The target is Ran guanine nucleotide release factor from Clupeocephala.

Target sequence: MSGAGGGAEQLHPPHPLFGGALSAVIPRSATDISELREIPDNQEVFAHAHTDQSLIVELVEYQGQVADQDSARYHFEDIAGSNKSLEPGAFEVTSVVALPKSDVSLSECSSAWTLTGTQCVSKFNEEARNTVTLHLGLFRLPQFSTEVLITFNDPQSISPDSSSAAAAGTHGVPWTVQDFQRLLQTLTLHNPGLFG

Starting minibinder sequence: SLEELRREFWELAERSDEMMDRAVETRDEADIEELRRLVRETIRYRKWFVRNGAEPEGLRPFLRRRIRRRKRNRFLRDVLRESALEFALR

Folding the sequences together gives this model.
Amino acid sequence: MSGAGGGAEQLHPPHPLFGGALSAVIPRSATDISELREIPDNQEVFAHAHTDQSLIVELVEYQGQVADQDSARYHFEDIAGSNKSLEPGAFEVTSVVALPKSDVSLSECSSAWTLTGTQCVSKFNEEARNTVTLHLGLFRLPQFSTEVLITFNDPQSISPDSSSAAAAGTHGVPWTVQDFQRLLQTLTLHNPGLFG
Amino acid sequence: SLEELRREFWELAERSDEMMDRAVETRDEADIEELRRLVRETIRYRKWFVRNGAEPEGLRPFLRRRIRRRKRNRFLRDVLRESALEFALR
């Protein structure tokens, strides 16, 4: 058993979410943004301490009119619309993959999905554009009229003129897709009273 | 005093509920901005209470009602959601 190193170099205990009604393993070097500013009650937001990466866990209404296999794309496009990414090729879905229930701890879900895509966005008052890789995790909970949406925002490129380029002078081991997958695998529901 | 803070919180929560109803009906930008302000203040009080182990009676049912209302109303979800996405995507 010794000598197997690799991707389990350091295990973190699950972090409480929504007052402990949910929990998940959050990657290292995460800053809980709710300690710095007011975050809506249906969201939990973490930023990497040294990079422009972020993770958002969000509770949203179950979209029963959307088929399971289309649900992650629905939310990805909803996010792209909110970002007003109007140019041709400004957003693209790269993959959509079902998560088997054996791979997740949120056994209450009816289905679980991951999606990877890209969006090209500008920060407010900036003309430079940044390409952001978005990884989505989506857990459908129709019995609670809820979907749990997890967004991993992973900037792939930074324009030299962007304010994100100024922040790139800091160091730190970036979050990886494996870190995101670990979060999804460990997401656990402790108190379904959260949903009402 | 703690009792004073709890009273202030519940008065603020009531005002924010009324402003949610108003903003949904009017869709006026001034009402939306006031709603954002009131909601931010209720969150600030809630986080203070939790951090200091001083949660008022009824806080958990209040939070569940707020989450349910935001889930059911697309307009409220969208206008209150922007602050978190702004950090991540802008």

All structures and changes in binding described here come from prediction, not from measurement.

Problem: The first round tries p.Arg81Leu in helix 4 of the starting binder. What happens to computed binding?

Solution: It goes down, and the starting design remains the incumbent, the best so far. Binder Arg81 lies against target Glu58 and forms salt bridges with it and with target Asp78. Leucine cannot pair with these acids, which probably explains the loss, although the variant has no reliable bound structure to inspect.

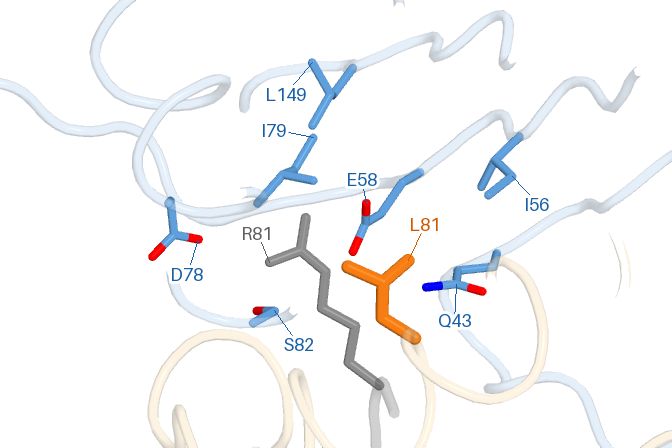
The p.Arg81Leu site, with the old side chain in gray, the new one in orange, and target residues including Glu58 and Asp78 in blue. Only one of the repeated predictions is pictured each time, with dashes for its possible hydrogen bonds; the discussion ignores those that don't recur across predictions.

Problem: How does the starting design respond to p.Arg40Gly in helix 2?

Solution: Computed binding goes up sharply, and this variant becomes the incumbent. The arginine rests against target Glu38, whereas glycine only grazes Glu38 and Ile39. Elsewhere, binder Lys47 gains a salt bridge with target Asp32, and binder Leu63 and Arg64 meet target Phe18 and Gly196 respectively, though binder Arg46 loses its bridge to target Asp41. Removing a long side chain may let the surrounding helices settle more favorably.

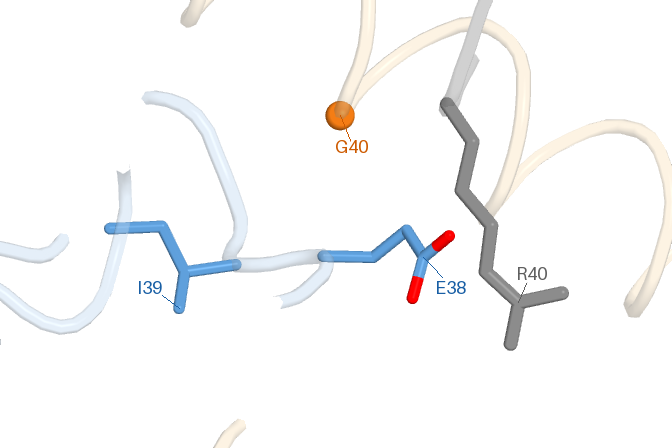
The p.Arg40Gly site beside target Glu38 and Ile39.

Problem: With Gly40 in place, what does p.Arg44Lys do in helix 2?

Solution: Computed binding goes down, so Arg44 stays. Arginine brushes target Ser34, Glu35 and Arg37, while lysine brushes only Ser34. Packing against target Asn153 also shifts from binder Ala84 to Leu85. The charge is unchanged, and these small differences do not clearly explain the result.

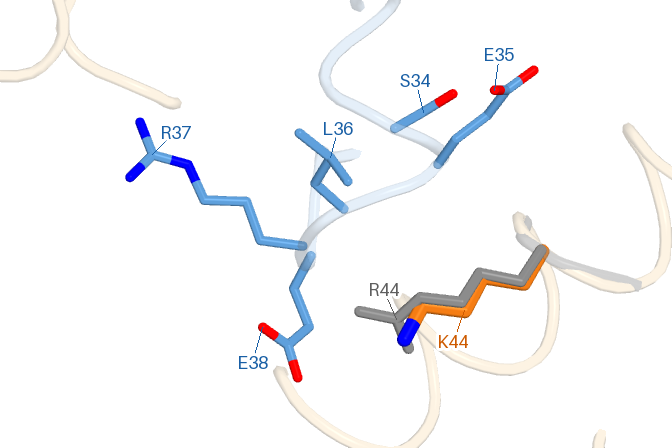
The p.Arg44Lys site along the target stretch from Ser34 to Glu38.

Problem: This round alters helices 3 and 4 with p.Ile67His/p.Ala84His. How does the pair fare?

Solution: Computed binding goes far down, and neither mutation is kept. In the incumbent, Ile67 sits against hydrophobic target residues Phe18, Leu59 and Leu194, while binder Ala84 touches target Asn153 and hydrogen-bonds to it through its own backbone. The variant cannot be placed with confidence. Histidine may be too polar for the first site or too large for the second, but the effects cannot be separated.

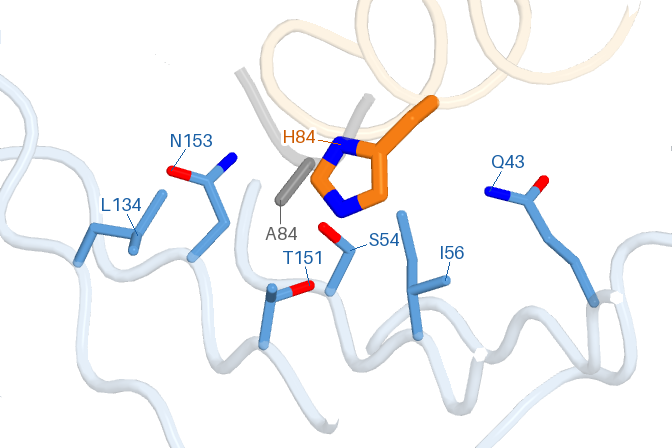
The p.Ala84His mutation laid onto the earlier design's pose, near target Gln43, Ile56 and Asn153.

Problem: What follows from p.Arg81Asn/p.Leu89Glu, both in helix 4?

Solution: Computed binding goes down steeply, leaving the incumbent in place. Asparagine lacks the charge that binder Arg81 offers target Glu58 and Asp78. Glutamate puts a charge where binder Leu89 nestles against target Val121, Lys123 and Asn130. No dependable complex is predicted, and either mutation could contribute, though the result agrees with the earlier cost of replacing Arg81.

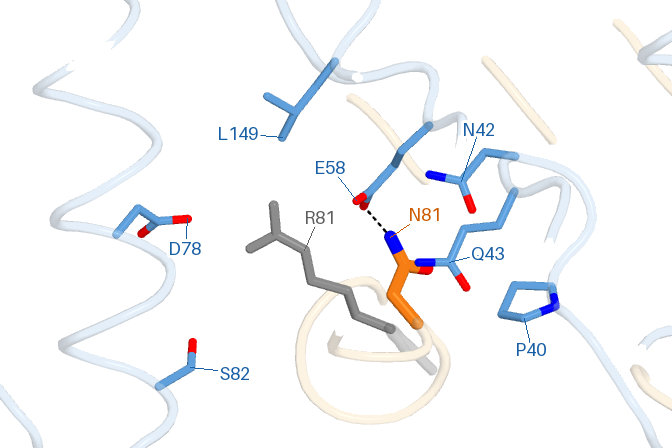
The p.Arg81Asn site with target Gln43, Glu58, Asp78 and Ser82.

Problem: Which way does p.Leu63Tyr, in helix 3, move computed binding?

Solution: It goes down, and Leu63 is retained. Leucine contacts target Phe18, but tyrosine lies against target Asp41 instead, and binder Ile67 loses target Leu194. New contacts, including a salt bridge from binder Arg46 to target Glu44, do not compensate. The larger, more polar ring seems to draw helix 3 away from a hydrophobic patch.

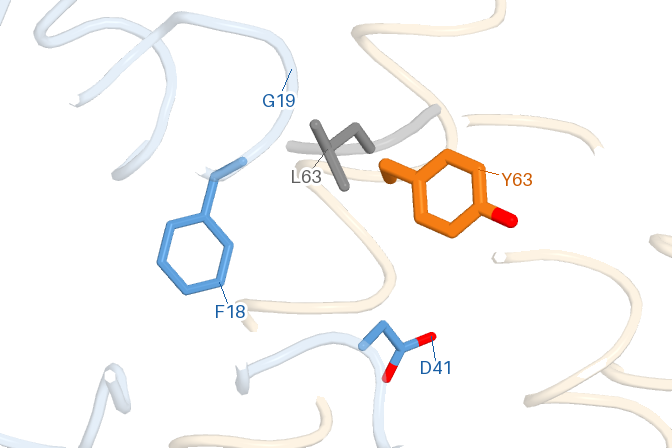
The p.Leu63Tyr site with target Phe18, Gly19 and Asp41.

Problem: What is the effect of p.Lys71Arg in helix 3?

Solution: Computed binding goes down a long way, and the incumbent stands. Binder Lys71 runs along target Leu59, Val60 and Thr146 and hydrogen-bonds to the threonine. Arginine keeps the positive charge, yet the variant has no trustworthy placement. Its broad, flat guanidinium group may not fit where lysine's compact amine does.

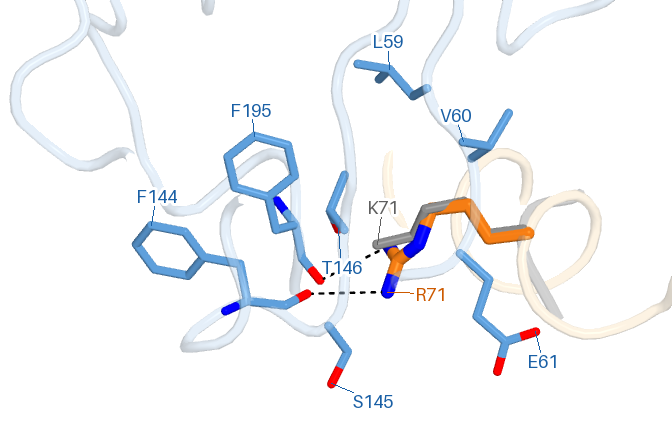
The p.Lys71Arg site among target Leu59, Val60, Glu61 and Thr146.

Problem: One position earlier in helix 3, how does p.Arg70Ile fare?

Solution: Computed binding goes up by a wide margin, so Ile70 joins Gly40 in the incumbent. Isoleucine gives up the arginine's salt bridge with target Asp41 but still touches target Asn42. Binder Ile67 now reaches both of those residues, and binder Arg44 gains a hydrogen bond to the backbone of target Ser34, while some packing against target Ile39 and Asn153 is lost. A compact nonpolar side chain may seat the helix against this loop well enough to outweigh a salt bridge.

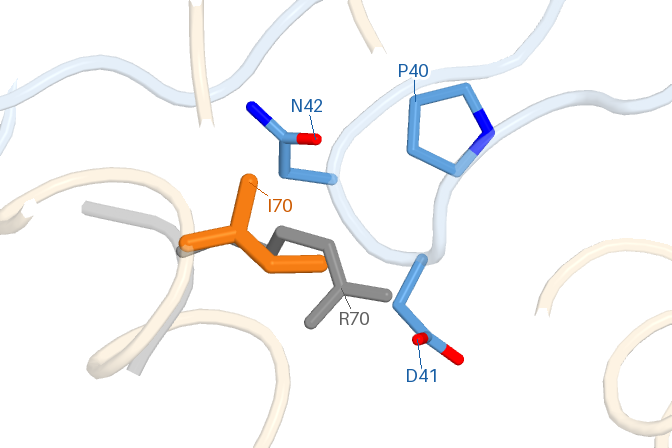
The p.Arg70Ile site next to target Pro40, Asp41 and Asn42.

Problem: What does p.Lys71Gly do to helix 3 of this new incumbent?

Solution: It sends computed binding far down and is dropped. Here binder Lys71 lies across target Leu59 and Val60, pairs with Glu61 and hydrogen-bonds to the backbone of Ser145. Glycine offers only a backbone-to-backbone hydrogen bond with target Glu61, and binder Leu63 loses target Leu194. Together with the arginine result, this suggests that the site needs lysine's particular combination of reach, shape and charge.

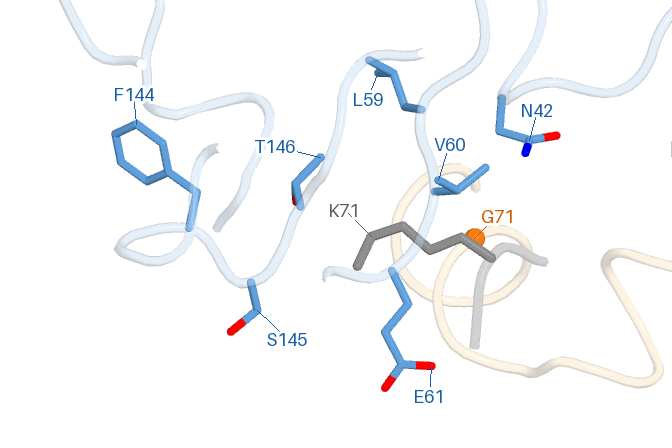
The p.Lys71Gly site with target Leu59, Val60, Glu61 and Ser145.

Problem: This round brings p.Arg46Tyr to helix 2. What is the result?

Solution: Computed binding goes down heavily, so Arg46 remains. The arginine only skims target Phe18, Gly19 and Asp41, and the variant's position on the target is uncertain. Losing such light contacts hardly accounts for the drop. A long, rigid aromatic side chain might crowd the site, but that is conjecture.

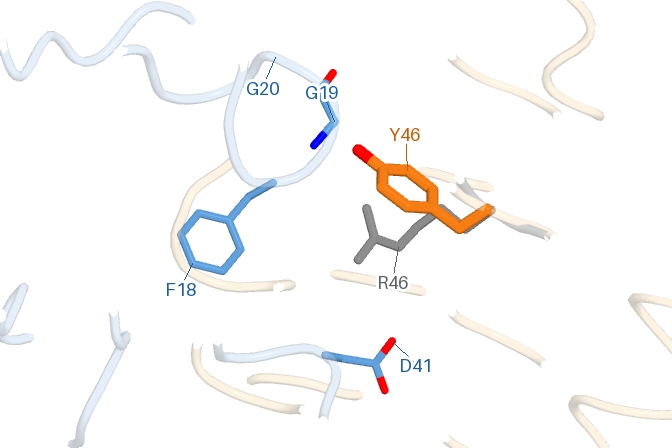
The p.Arg46Tyr mutation overlaid on the earlier design's pose, with target Phe18, Gly19, Gly20 and Asp41.

Problem: How does p.Val39Phe/p.Arg66Tyr, in helices 2 and 3, compare with the incumbent?

Solution: Computed binding goes down sharply, and the pair is discarded. Binder Phe39 keeps the valine's contact with target Pro40 and extends to Asp41. Binder Tyr66 still touches that aspartate but cannot form the arginine's salt bridge, and binder Lys47 loses its bridge to target Asp32, although others form elsewhere. Crowding around target Asp41 or the altered charge pairing could be responsible, and neither mutation can be singled out.

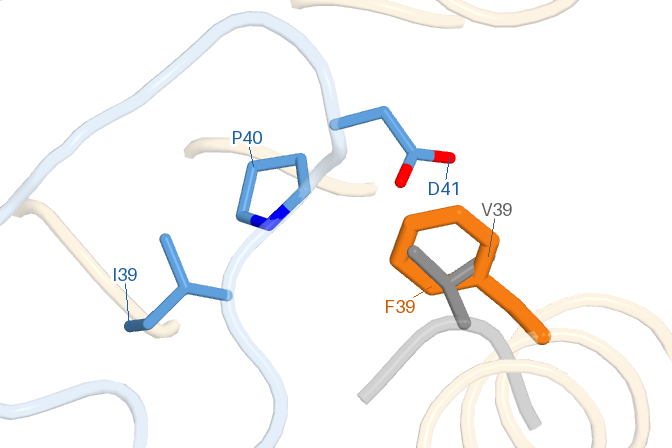
The p.Val39Phe site beside target Ile39, Pro40 and Asp41.

Problem: What comes of p.Ile43Tyr/p.Arg77Phe, in helices 2 and 4?

Solution: Computed binding goes up, and both mutations enter the incumbent. Binder Tyr43 keeps the isoleucine's contacts with target Pro40 and Asp41, adds Ser34 and Ile39, and hydrogen-bonds to the backbone of target Gln43. Binder Phe77 trades a salt bridge with target Asp78 for nonpolar contact with target Val60. Binder Arg46 also regains its bridge to target Asp41. Either ring could improve the fit, so the credit belongs to the pair.

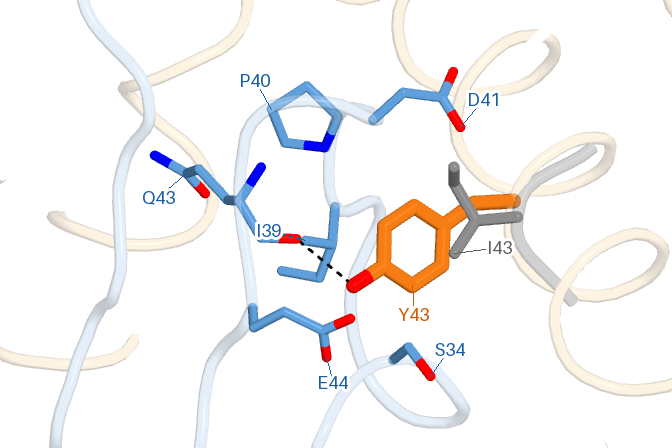
The p.Ile43Tyr site with target Ser34, Ile39, Pro40, Asp41 and Gln43.

Problem: Helix 4 now receives p.Arg81Pro/p.Glu86Ile. How does computed binding respond?

Solution: It goes far down, and the incumbent is unchanged. Binder Glu86 has no lasting contact with the target, whereas Arg81 bridges target Glu58 and Asp78. No convincing bound arrangement emerges for the variant. Proline removes the positive charge and tends to break helices, making it the likelier cause, though a contribution from Ile86 cannot be excluded.

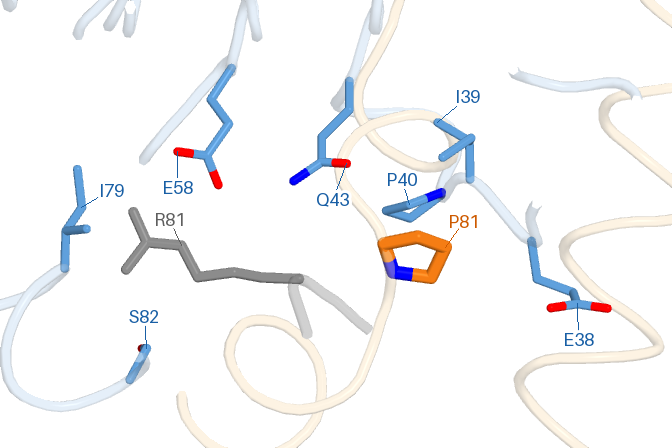
The p.Arg81Pro mutation placed on the earlier design's pose, near target Pro40, Gln43, Glu58 and Ser82.

Problem: What happens with p.Val39Glu/p.Leu89Phe, in helices 2 and 4?

Solution: Computed binding goes down, and neither is carried forward. Where binder Val39 leans on target Pro40, glutamate brings a negative charge close to target Asp41. Binder Phe89 keeps the leucine's contacts with target Asn83, Val121 and Val132 and adds Lys123 and Leu134. Hydrogen bonds to the backbone of target Arg37 and Glu38 disappear. Repulsion at the acidic loop is a plausible cause, but the effect of Phe89 alone is unknown.

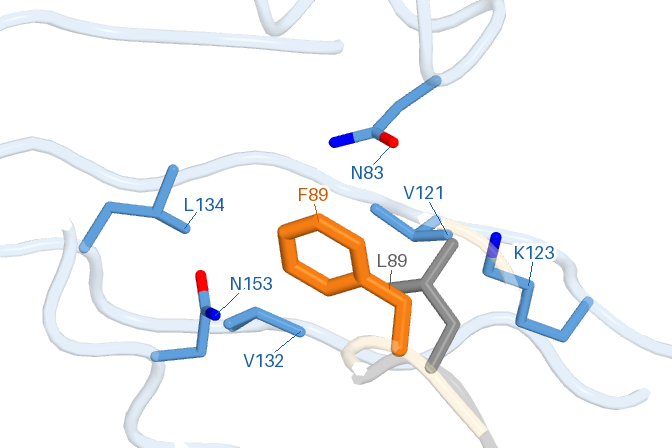
The p.Leu89Phe site among target Asn83, Val121, Lys123, Val132 and Leu134.

Problem: This round tests p.Val39Ile/p.Arg60Leu in helices 2 and 3. Where does it land?

Solution: Computed binding stays about level, and the incumbent is kept. Isoleucine meets target Pro40 just as valine does. Binder Leu60 gives up the arginine's contact and hydrogen bond with the backbone of target Gly19 and lies against target Gly193 and Leu194 instead. This looks like a conservative swap combined with an even trade, although opposing effects could be cancelling.

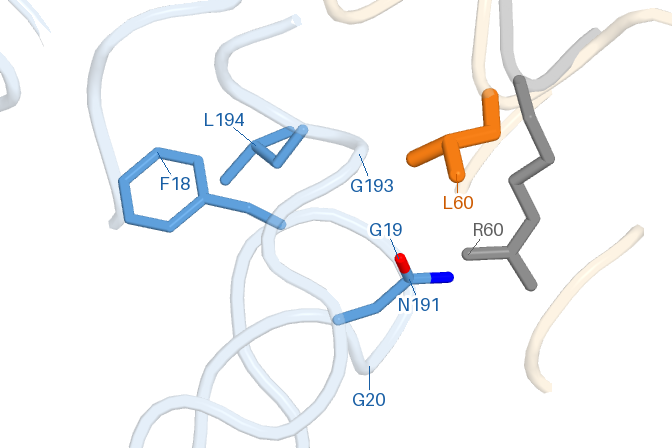
The p.Arg60Leu site with target Gly19, Gly193 and Leu194.

Problem: How does the design fare with p.Tyr43Asn/p.Ala88Arg, in helices 2 and 4?

Solution: There is little change in computed binding, so Tyr43 and Ala88 stay. Binder Asn43 covers less of the target loop but still touches Asp41 and hydrogen-bonds to the backbone of Ile39. Binder Arg88 finds no steady partner, whereas alanine touches target Asn153. New salt bridges, from binder Arg44 to target Glu38 and from binder Arg51 to target Glu35, may offset the lost packing.

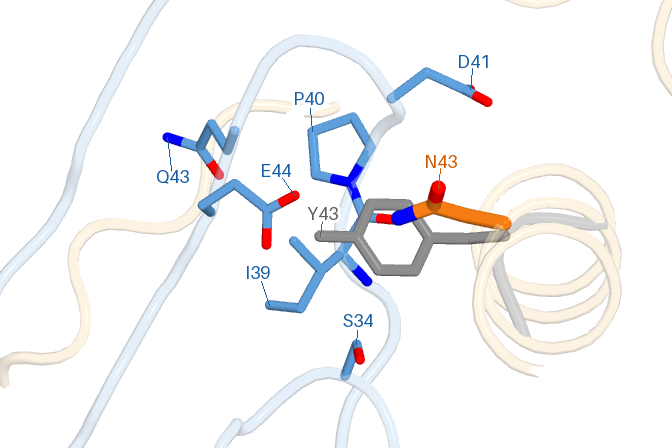
The p.Tyr43Asn site near target Ser34, Ile39, Asp41 and Gln43.

Problem: What does p.Arg46His do in helix 2?

Solution: Computed binding holds roughly steady, and the mutation is not adopted. The arginine's salt bridge with target Asp41 gives way to glancing contacts with Gly19 and Asp41, and binder Leu63 loses target Phe18. That bridge therefore appears dispensable, which suggests that the earlier drop with tyrosine has more to do with its larger ring than with lost charge.

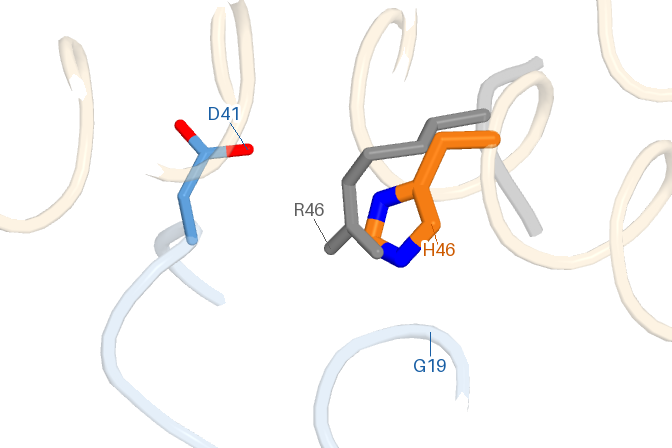
The p.Arg46His site beside target Gly19 and Asp41.

Problem: In the same helix, what is the effect of p.Arg44His?

Solution: Computed binding is essentially unchanged, and the incumbent stands. Binder Arg44 contacts target Ser34 and Glu35 and hydrogen-bonds to the backbone of Ser34 and Arg37, while histidine only grazes Ser34 and Glu35. Those bonds seem to add little net benefit. The contacts do not explain why histidine is tolerated here when lysine is costly in an earlier incumbent.

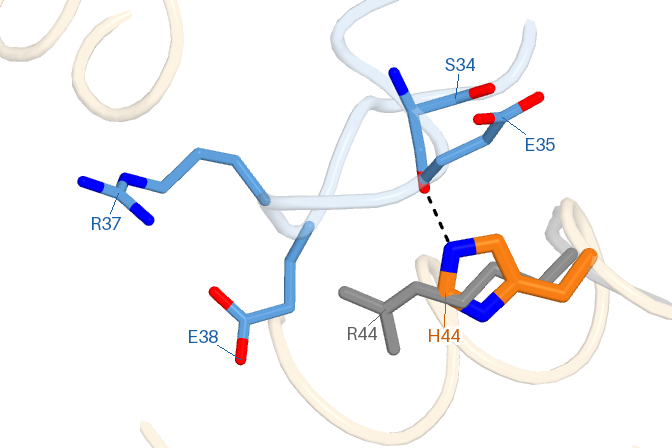
The p.Arg44His site with target Ser34, Glu35, Arg37 and Glu38.

The best design overall carries p.Arg40Gly/p.Ile43Tyr/p.Arg70Ile/p.Arg77Phe. Its computed binding is far above that of the start, and its interface is predicted with confidence.

Final sequence: SLEELRREFWELAERSDEMMDRAVETRDEADIEELRRLVGETYRYRKWFVRNGAEPEGLRPFLRRRIRRIKRNRFLFDVLRESALEFALR

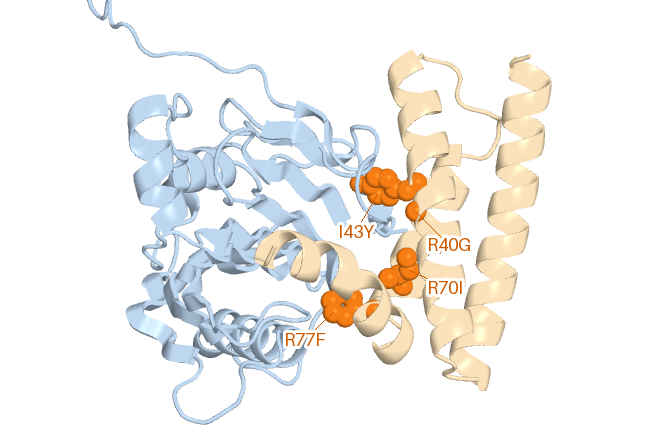
The whole final complex, with the target in pale blue, the binder in pale orange and the side chains that differ from the start as orange spheres.

Against this target, the predictions favor a binder with precisely placed positive charges: Arg81 facing target Glu58 and Asp78, and Lys71 reaching past target Leu59 and Val60 to Glu61, Ser145 and Thr146. They also favor an aliphatic face on helix 3, with binder Leu63 and Ile67 covering target Phe18, Leu59 and Leu194, and binder Ile70 against target Asn42. Along the target loop from Ser34 to Asp41, they prefer glycine to arginine at binder position 40 and accept valine or isoleucine at 39. Binder Tyr43 on that loop and Phe77 on target Val60 are favored as a pair, although tyrosine is not the only workable residue at 43. Binder positions 44 and 46 each tolerate histidine.

The predictions argue against replacing binder Lys71 or Arg81, and against tyrosine at 46 or 63 or lysine at 44. With less certainty, because the mutations come in pairs, they disfavor an acid or an aromatic ring at 39, tyrosine at 66 and histidine at 67 or 84. Although this target surface is rich in acids, every gain in computed binding comes with the removal of an arginine, so positive charge appears to help only where the side chain also fits.